# Shaping an antibody against a DUF86 protein

The target is a DUF86 domain-containing protein from Clostridiaceae. Its site offers helical surfaces, part acidic and part hydrophobic, and a short charged loop.

Target sequence: MNKERLIKIIEDMQECIVDINECLELLATRKDDKLIIKLSKSSLRQLFVSFHTILEDLCSIVLKEIKKYKIGITLHDSLIILKENGIINEETYVFLEKSRLLRNRISHRYKEPKHEELIEHILTYNNKFEEIVKIAKAYLRD

Starting antibody Fv: VH: QVQLQQSGAELVRPGTSVKVSCKASGYISVLNLIEWIKQRPGQGLEWIGVISVRYSLTNYNEKFRVKATLTADKSSSTAYMQLSSLTSDDSAVYFCARYLDFYWGQGTLVTVSA VL: DIVMTQAAPSVPVTPGESVSISCRSSKSIYDKWIGYPVFWFLQRPGQSPQVLIYRGSNRASGVPDRFSGSGSGTAFTLRISRVEAEDVGVYYCMQNFKSRLTFGSGTRLEIK

Predicted complex (target, then binder):
């Protein structure tokens, strides 16, 4: 496993999570500032997409470590393999699968999630984002 | 580790201007919001305003809208506050703080003396 | 503006005992997603404020579990159990609701 690349992926993921949390706080505390609210909403959508890009990189490096990686593997298939190999539990799989499906809708004009739906998802699973980081860090201890 | 390093103490005369800096090191958040707070000797804390260092977007406490001007340099991750038309009422410690976790800089003492 | 009121300017305490510091907002500041956006800070002499409690009841990183925040409606409390000499300073509440921060006037904790 390339531990330098894994460290970078973990750092990128942690920074993304911090940024997501900043946007959530601003949406709650800066309700009277139209520009801050608009930027926070736009940033939150971009950050949510970025989280999944980073997640794909993380899944790729972990799948290679367990010799289950295939060129062109989807995030969906990656999550199934990680669950089947006991790397993520059922609860984490449900979170990540719901999250992936919501991310996919962001680019669809007629299926784009309402802002409130995105916020509700992120708040419901807020503590699960850090659990992904913990799973990733376990591979640094080799 | 995140740190907010503020510029040093200022001794200035009435009617002049002063510019205080607040440099962030370490992780820089998406909006990079920096709050500015005033504390006069023996008194409480008073919010001046906020700036997004990334976008140079500001929101002011109306009390300070004329007195304070918030600016930023994105490339150096530095927020600035300029205080104009200084009077003795402006003598205070001025803090910057990061919005998300309210980590505070060490403060900058501004003393306005005739 | 939302006024934050700390009615007691100082509170004496004997080391090892518990103390509560009160703060009231002029109106309800509840948000359904984050709860009460009320913060507690400690400022020791000659130092910058240090966050103790964020969003009403969450302890900041590195803050001992003898500090706790609570509240509902317009009434908020910082409780300090087993007070130590290092807890001396001025405690401020703050609200961070609707784009404007306002602070209480502060409550000085004094060792008897």

All structures and effects on binding here are a computational model's presumably reasonable guesses, not measurements. Binder residues are labelled heavy or light and numbered sequentially along each chain; unlabelled residues are the target's. Each step modifies the parent, the best design so far.

## 1. Heavy L33→V and heavy S52→L

Heavy L33 rests against L26, while heavy S52 has no steady partner. Say we introduce heavy L33→V and heavy S52→L: gain, loss, or no real change?

A predicted gain, and this becomes the parent. The valine only grazes E22 and L26, but the leucine reaches I36. That hydrophobic contact may outweigh the loosened packing, though neither substitution is tested alone.

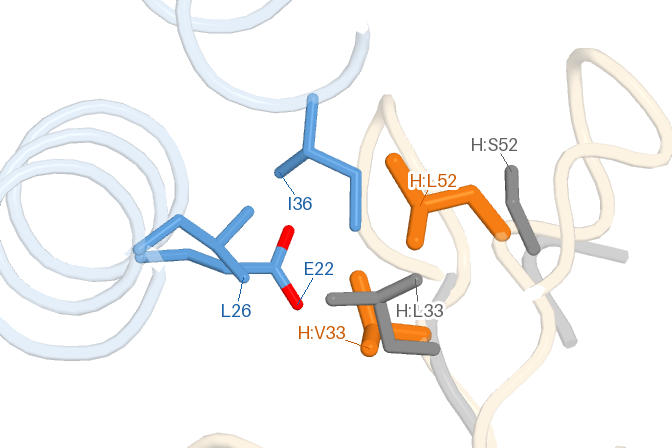
Heavy L33→V and heavy S52→L near E22, L26 and I36, with old side chains gray, new ones orange and target residues blue. Each close-up shows one of several predicted models, with close polar atoms joined by dashes; only those that persist from model to model count as bonds in the text.

## 2. Heavy L57→F and heavy Y99→R

Heavy L57 touches L35 and I36. Heavy Y99 lies across E22, E25 and L26, hydrogen-bonding to the target backbone and T29. What follows from heavy L57→F with heavy Y99→R?

Predicted binding becomes far weaker. The phenylalanine loses I36. The arginine pairs with E25 but gives up the ring's packing and sits near R30, which probably repels it.

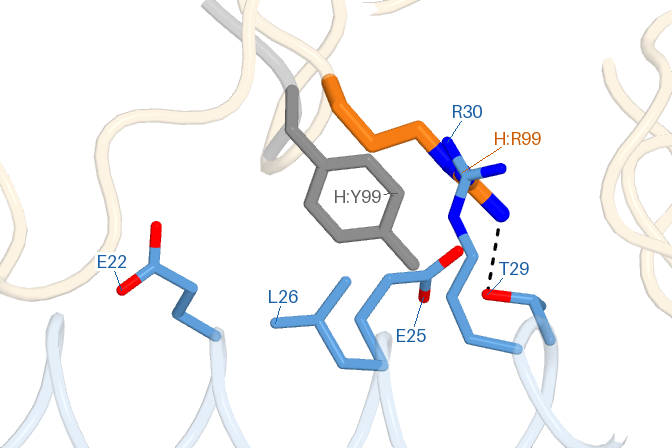
Heavy Y99→R among E22, E25, L26, T29 and R30.

## 3. Heavy L100→R

Heavy L100 sits against V18 and E22. Is heavy L100→R an upgrade?

No, a predicted downgrade. Arginine forms a salt bridge with E25 but leaves V18, and light W33 loses L27 and A28. The charge pair apparently cannot repay the lost packing.

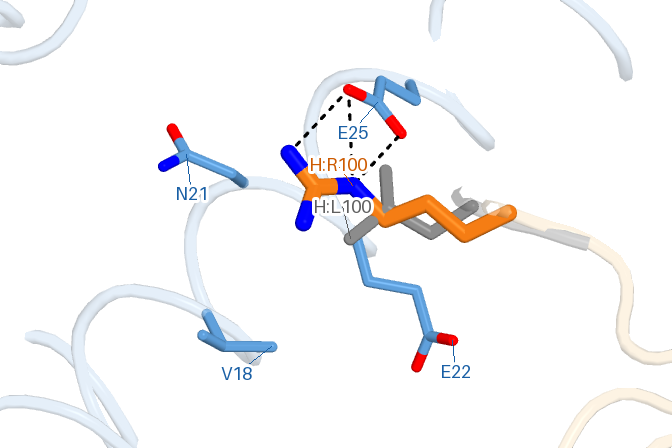
Heavy L100→R beside V18, N21, E22 and E25.

## 4. Light I29→L

Light I29 makes no lasting contact with the target. Would light I29→L strengthen the grip?

Yes, the modelled grip strengthens, and the substitution is kept. Leucine also stays off the target, while heavy Y99 and the light K98 backbone engage R30 and some other contacts lapse. The effect is presumably indirect.

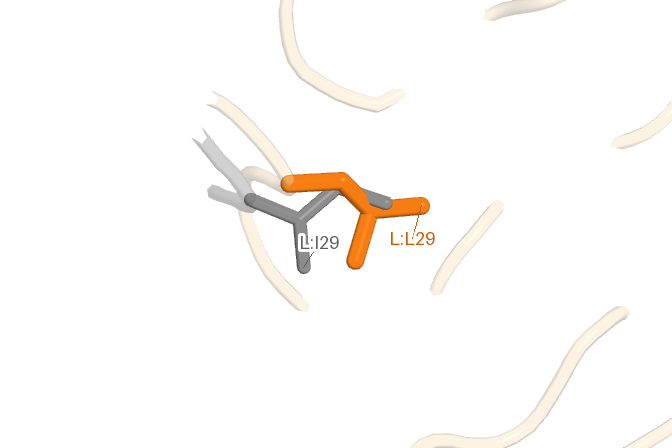
Light I29→L, with no target residue close enough to draw.

## 5. Heavy V30→K and light R100→W

Heavy V30 touches D19; light R100 has no regular partner. With heavy V30→K and light R100→W, should we expect gain, loss, or neither?

A computed loss. The lysine keeps D19 and reaches Q46 and L47, while the tryptophan merely brushes R30. Packing on E22 and E25 slips elsewhere, but the contacts give no clear explanation.

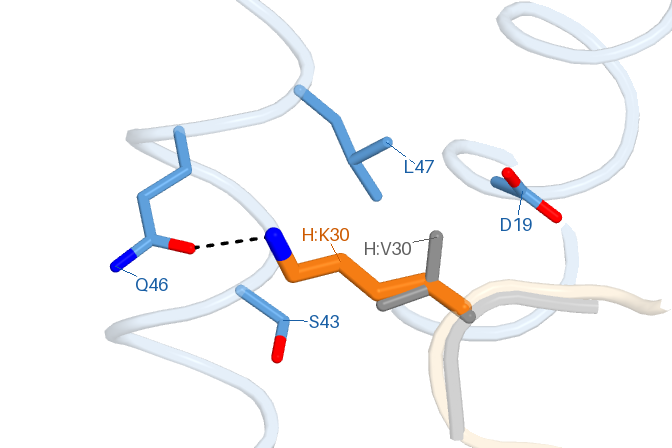
Heavy V30→K near D19, S43, Q46 and L47.

## 6. Heavy L100→Y and light K98→E

Heavy L100 covers V18 and E22, and the light K98 backbone hydrogen-bonds to R30. What do heavy L100→Y and light K98→E do to binding?

Predicted binding is about unchanged, so the parent stays. Tyrosine preserves the packing and adds N21. Glutamate keeps the backbone bond, which needs no particular side chain.

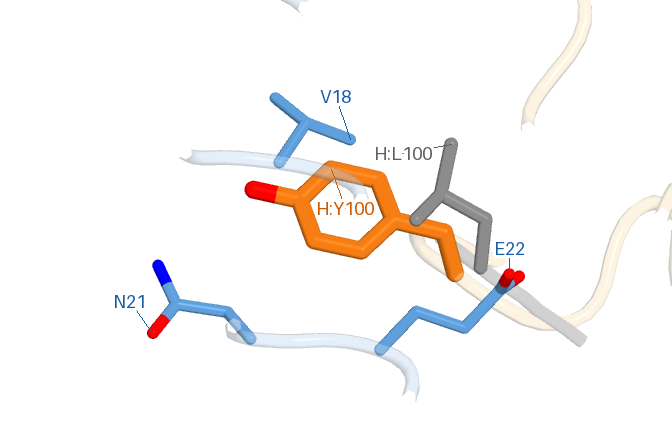
Heavy L100→Y against V18, N21 and E22.

## 7. Light N96→L

Light N96 touches T29 and hydrogen-bonds to R30. Is light N96→L an improvement?

No, a large predicted downgrade. Leucine is similar in size and still meets T29, but its side chain cannot hydrogen-bond, and light K98 also loses its bond to R30. That arginine seems to need polar partners.

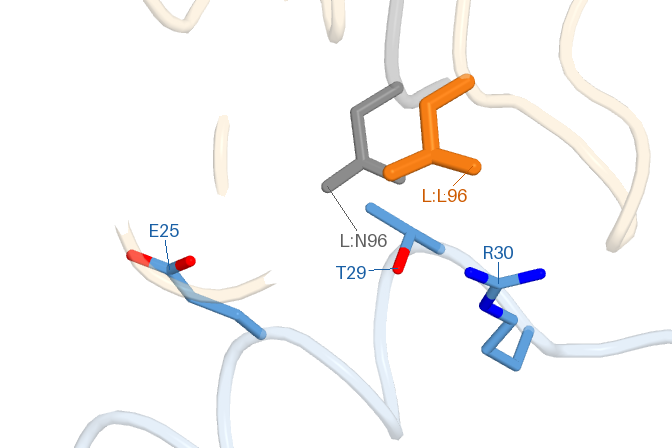
Light N96→L beside E25, T29 and R30.

## 8. Heavy L100→H and light I34→K

Heavy L100 contacts V18 and E22; light I34 contacts E25 and A28. Would heavy L100→H with light I34→K tighten the hold?

No, the computed hold is far weaker, and the antibody cannot be placed reliably. Making two hydrophobic contacts polar may be the cause, but there are no trustworthy new contacts to inspect.

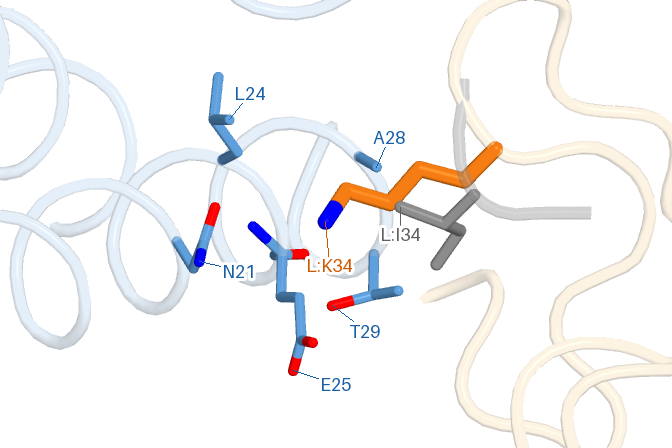
Light I34→K with N21, L24, E25, A28 and T29.

## 9. Heavy Y55→I and heavy Y99→R

Heavy Y55 leans on L39, while heavy Y99 spans E22, E25, L26 and R30 and bonds to T29. Suppose we make heavy Y55→I and heavy Y99→R: gain, loss, or no change?

A large predicted loss, with no dependable bound arrangement. Both variants carrying heavy R99 fare badly, which casts suspicion on it without isolating it.

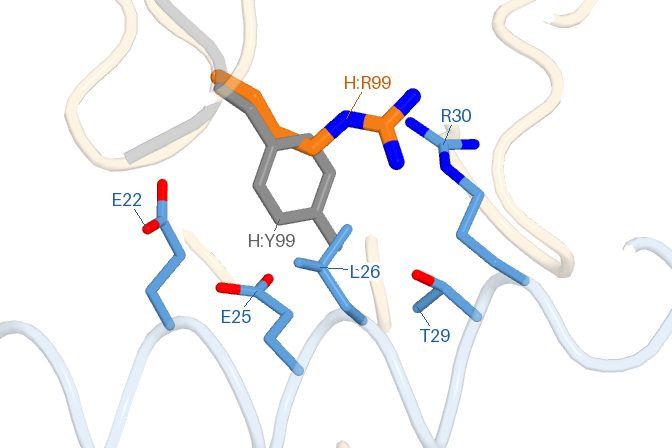
Heavy Y99→R laid onto the parent's pose, near E22, E25, L26, T29 and R30.

## 10. Heavy Y55→H and heavy Y99→N

The parent's same two tyrosines still meet L39 and the surface around L26. What consequence do heavy Y55→H and heavy Y99→N have?

Modelled binding weakens. Histidine retains L39, but asparagine hardly reaches E25, L26 and R30. It is probably too short to replace the ring.

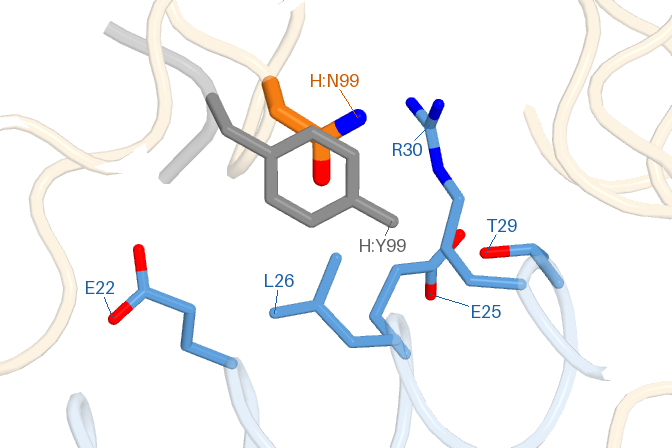
Heavy Y99→N among E22, E25, L26, T29 and R30.

## 11. Light N96→P

Light N96 lies against T29 with a hydrogen bond to R30. Is light N96→P an upgrade?

No, a computed downgrade. Proline keeps T29 but, like leucine, drops the bond to R30, and heavy Y99 loses its bonds to E25 and T29. The asparagine likely supports a wider polar network.

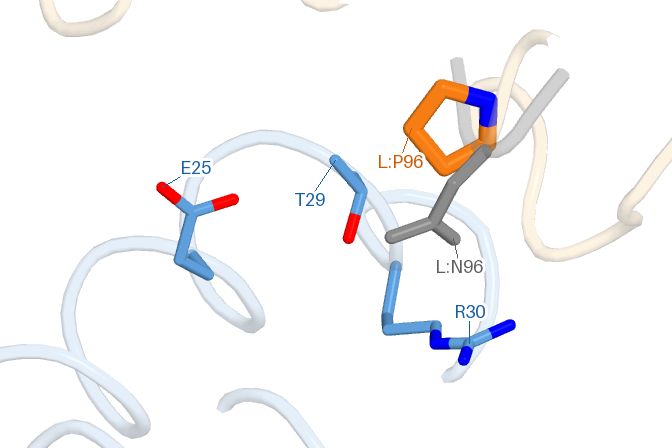
Light N96→P beside E25, T29 and R30.

## 12. Heavy L57→H and light K98→E

Heavy L57 rests on L35 and I36, and light K98 holds R30 through its backbone. Would heavy L57→H with light K98→E strengthen the grip?

Yes, predicted binding strengthens, and both pass into the parent. Histidine keeps the packing and adds a hydrogen bond to D33, a plausible source of the gain. Glutamate keeps the backbone bond and may suit the nearby positive charge, so the credit cannot be divided.

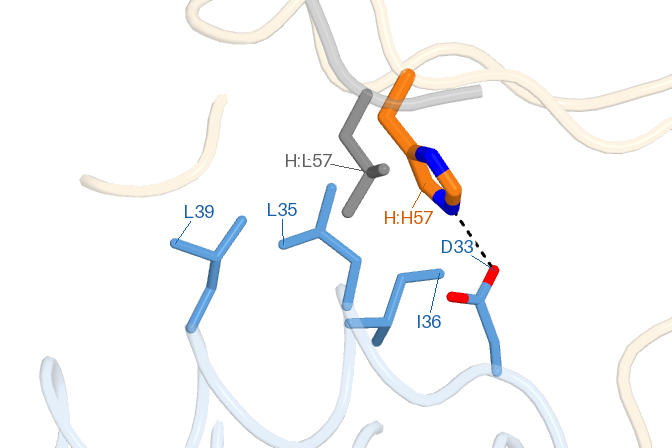
Heavy L57→H near D33, L35, I36 and L39.

## 13. Light W33→G and light N96→S

Light W33 covers L27, A28, I119 and L123; light N96 meets T29 and R30. Say we build in light W33→G and light N96→S: gain, loss, or neither?

A predicted loss. Glycine only skims L123, and serine skims T29 without bonding to R30. Uncovering the hydrophobic patch and losing the polar link probably both contribute.

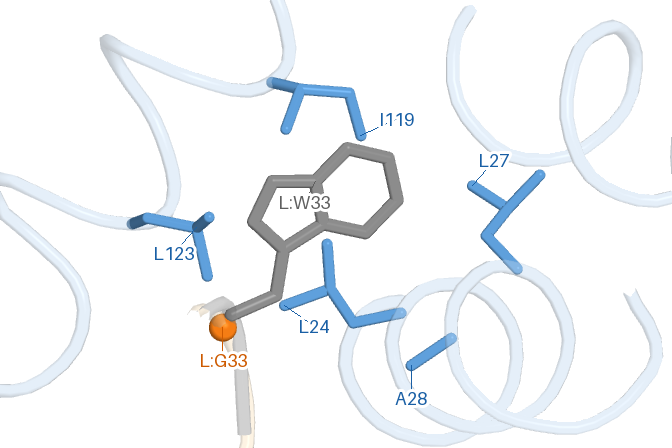
Light W33→G with L24, L27, A28, I119 and L123.

## 14. Heavy Y27→S and light R55→S

Heavy Y27 lies along E15 and D19, bonding to the latter, and light R55 forms a salt bridge with E25. What happens with heavy Y27→S and light R55→S?

Computed binding becomes weaker. The serines hydrogen-bond to E15 and E25 respectively, apparently a poor exchange for the D19 contact and the salt bridge.

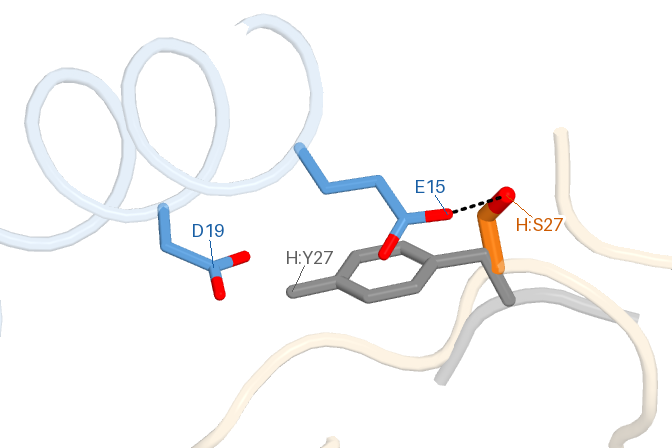
Heavy Y27→S beside E15 and D19.

## 15. Heavy Y27→R and heavy H57→K

Heavy Y27 engages E15 and D19; heavy H57 engages D33, L35 and I36. Is heavy Y27→R with heavy H57→K a step up?

No, a long step down in the prediction. Salt bridges form with E15 and D33, but the tyrosine's hold on D19 disappears, as does the bond from heavy N59 to D33. The rings may fit better than flexible charged chains, though the contacts hardly explain so large a drop.

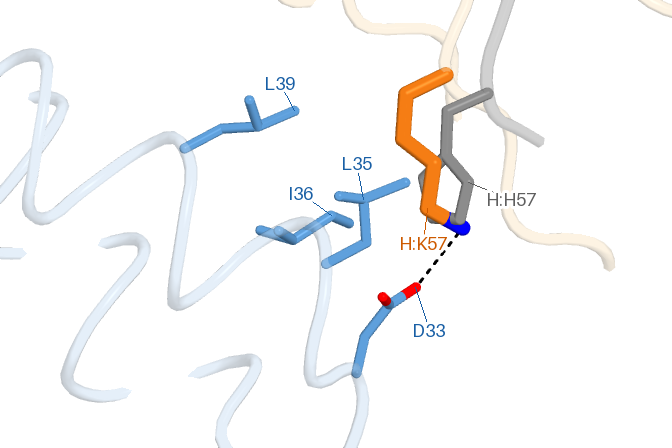
Heavy H57→K near D33, L35, I36 and L39.

## 16. Heavy S29→T and heavy Y99→F

Heavy S29 hydrogen-bonds to E22, and heavy Y99 to T29 while covering E22, E25, L26 and R30. Would heavy S29→T with heavy Y99→F firm up the grip?

No, the modelled grip weakens. Threonine keeps the E22 bond, but phenylalanine has no consistent contact, and heavy L100 leaves V18 and E22. The tyrosine hydroxyl may anchor this loop, although threonine could share the blame.

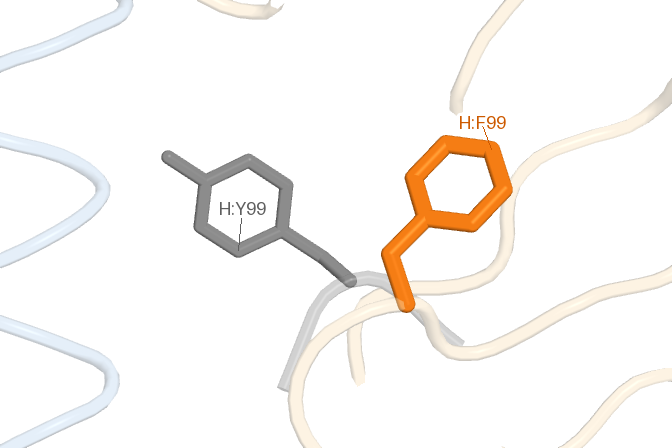
Heavy Y99→F, with the parent laid onto the new pose and no target residue close enough to draw.

## What this target wants

The best design is the parent from step 12, predicted to bind far better than the start, with a confidently modelled interface. It carries heavy L33→V, heavy S52→L, heavy L57→H, light I29→L and light K98→E.

Final sequence: VH: QVQLQQSGAELVRPGTSVKVSCKASGYISVLNVIEWIKQRPGQGLEWIGVILVRYSHTNYNEKFRVKATLTADKSSSTAYMQLSSLTSDDSAVYFCARYLDFYWGQGTLVTVSA VL: DIVMTQAAPSVPVTPGESVSISCRSSKSLYDKWIGYPVFWFLQRPGQSPQVLIYRGSNRASGVPDRFSGSGSGTAFTLRISRVEAEDVGVYYCMQNFESRLTFGSGTRLEIK

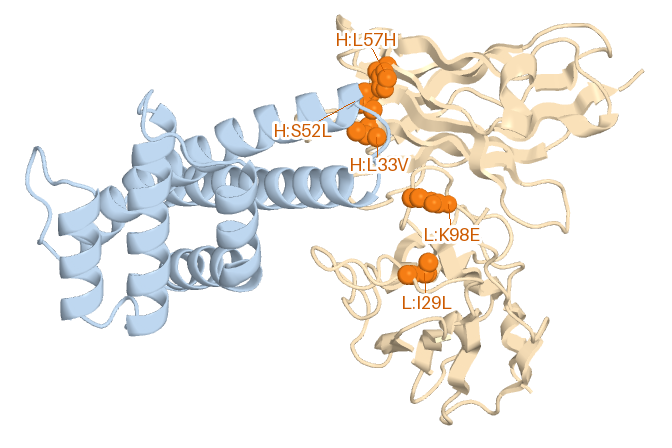
The final complex, with the target pale blue, the binder pale orange and side chains that differ from the start as orange spheres.

The predictions favor a central tyrosine at heavy 99, whose ring packs while its hydroxyl can hydrogen-bond. Around R30 they favor polar partners, most clearly light N96, alongside heavy E35 and the backbone of light 98.

On the flanks, they favor hydrophobic cover: light W33 over L27 and L123, heavy L52 on I36, heavy Y55 on L39, and leucine or tyrosine at heavy 100 on V18. Histidine at heavy 57 combines packing with a bond to D33, while heavy Y27 and light R55 serve the acidic helix.

They argue against shrinking the aromatic side chains, taking hydrogen bonds from R30, or adding positive charge simply because the site is acidic. Every variant that introduces lysine or arginine is predicted to fare worse, even when a new salt bridge forms.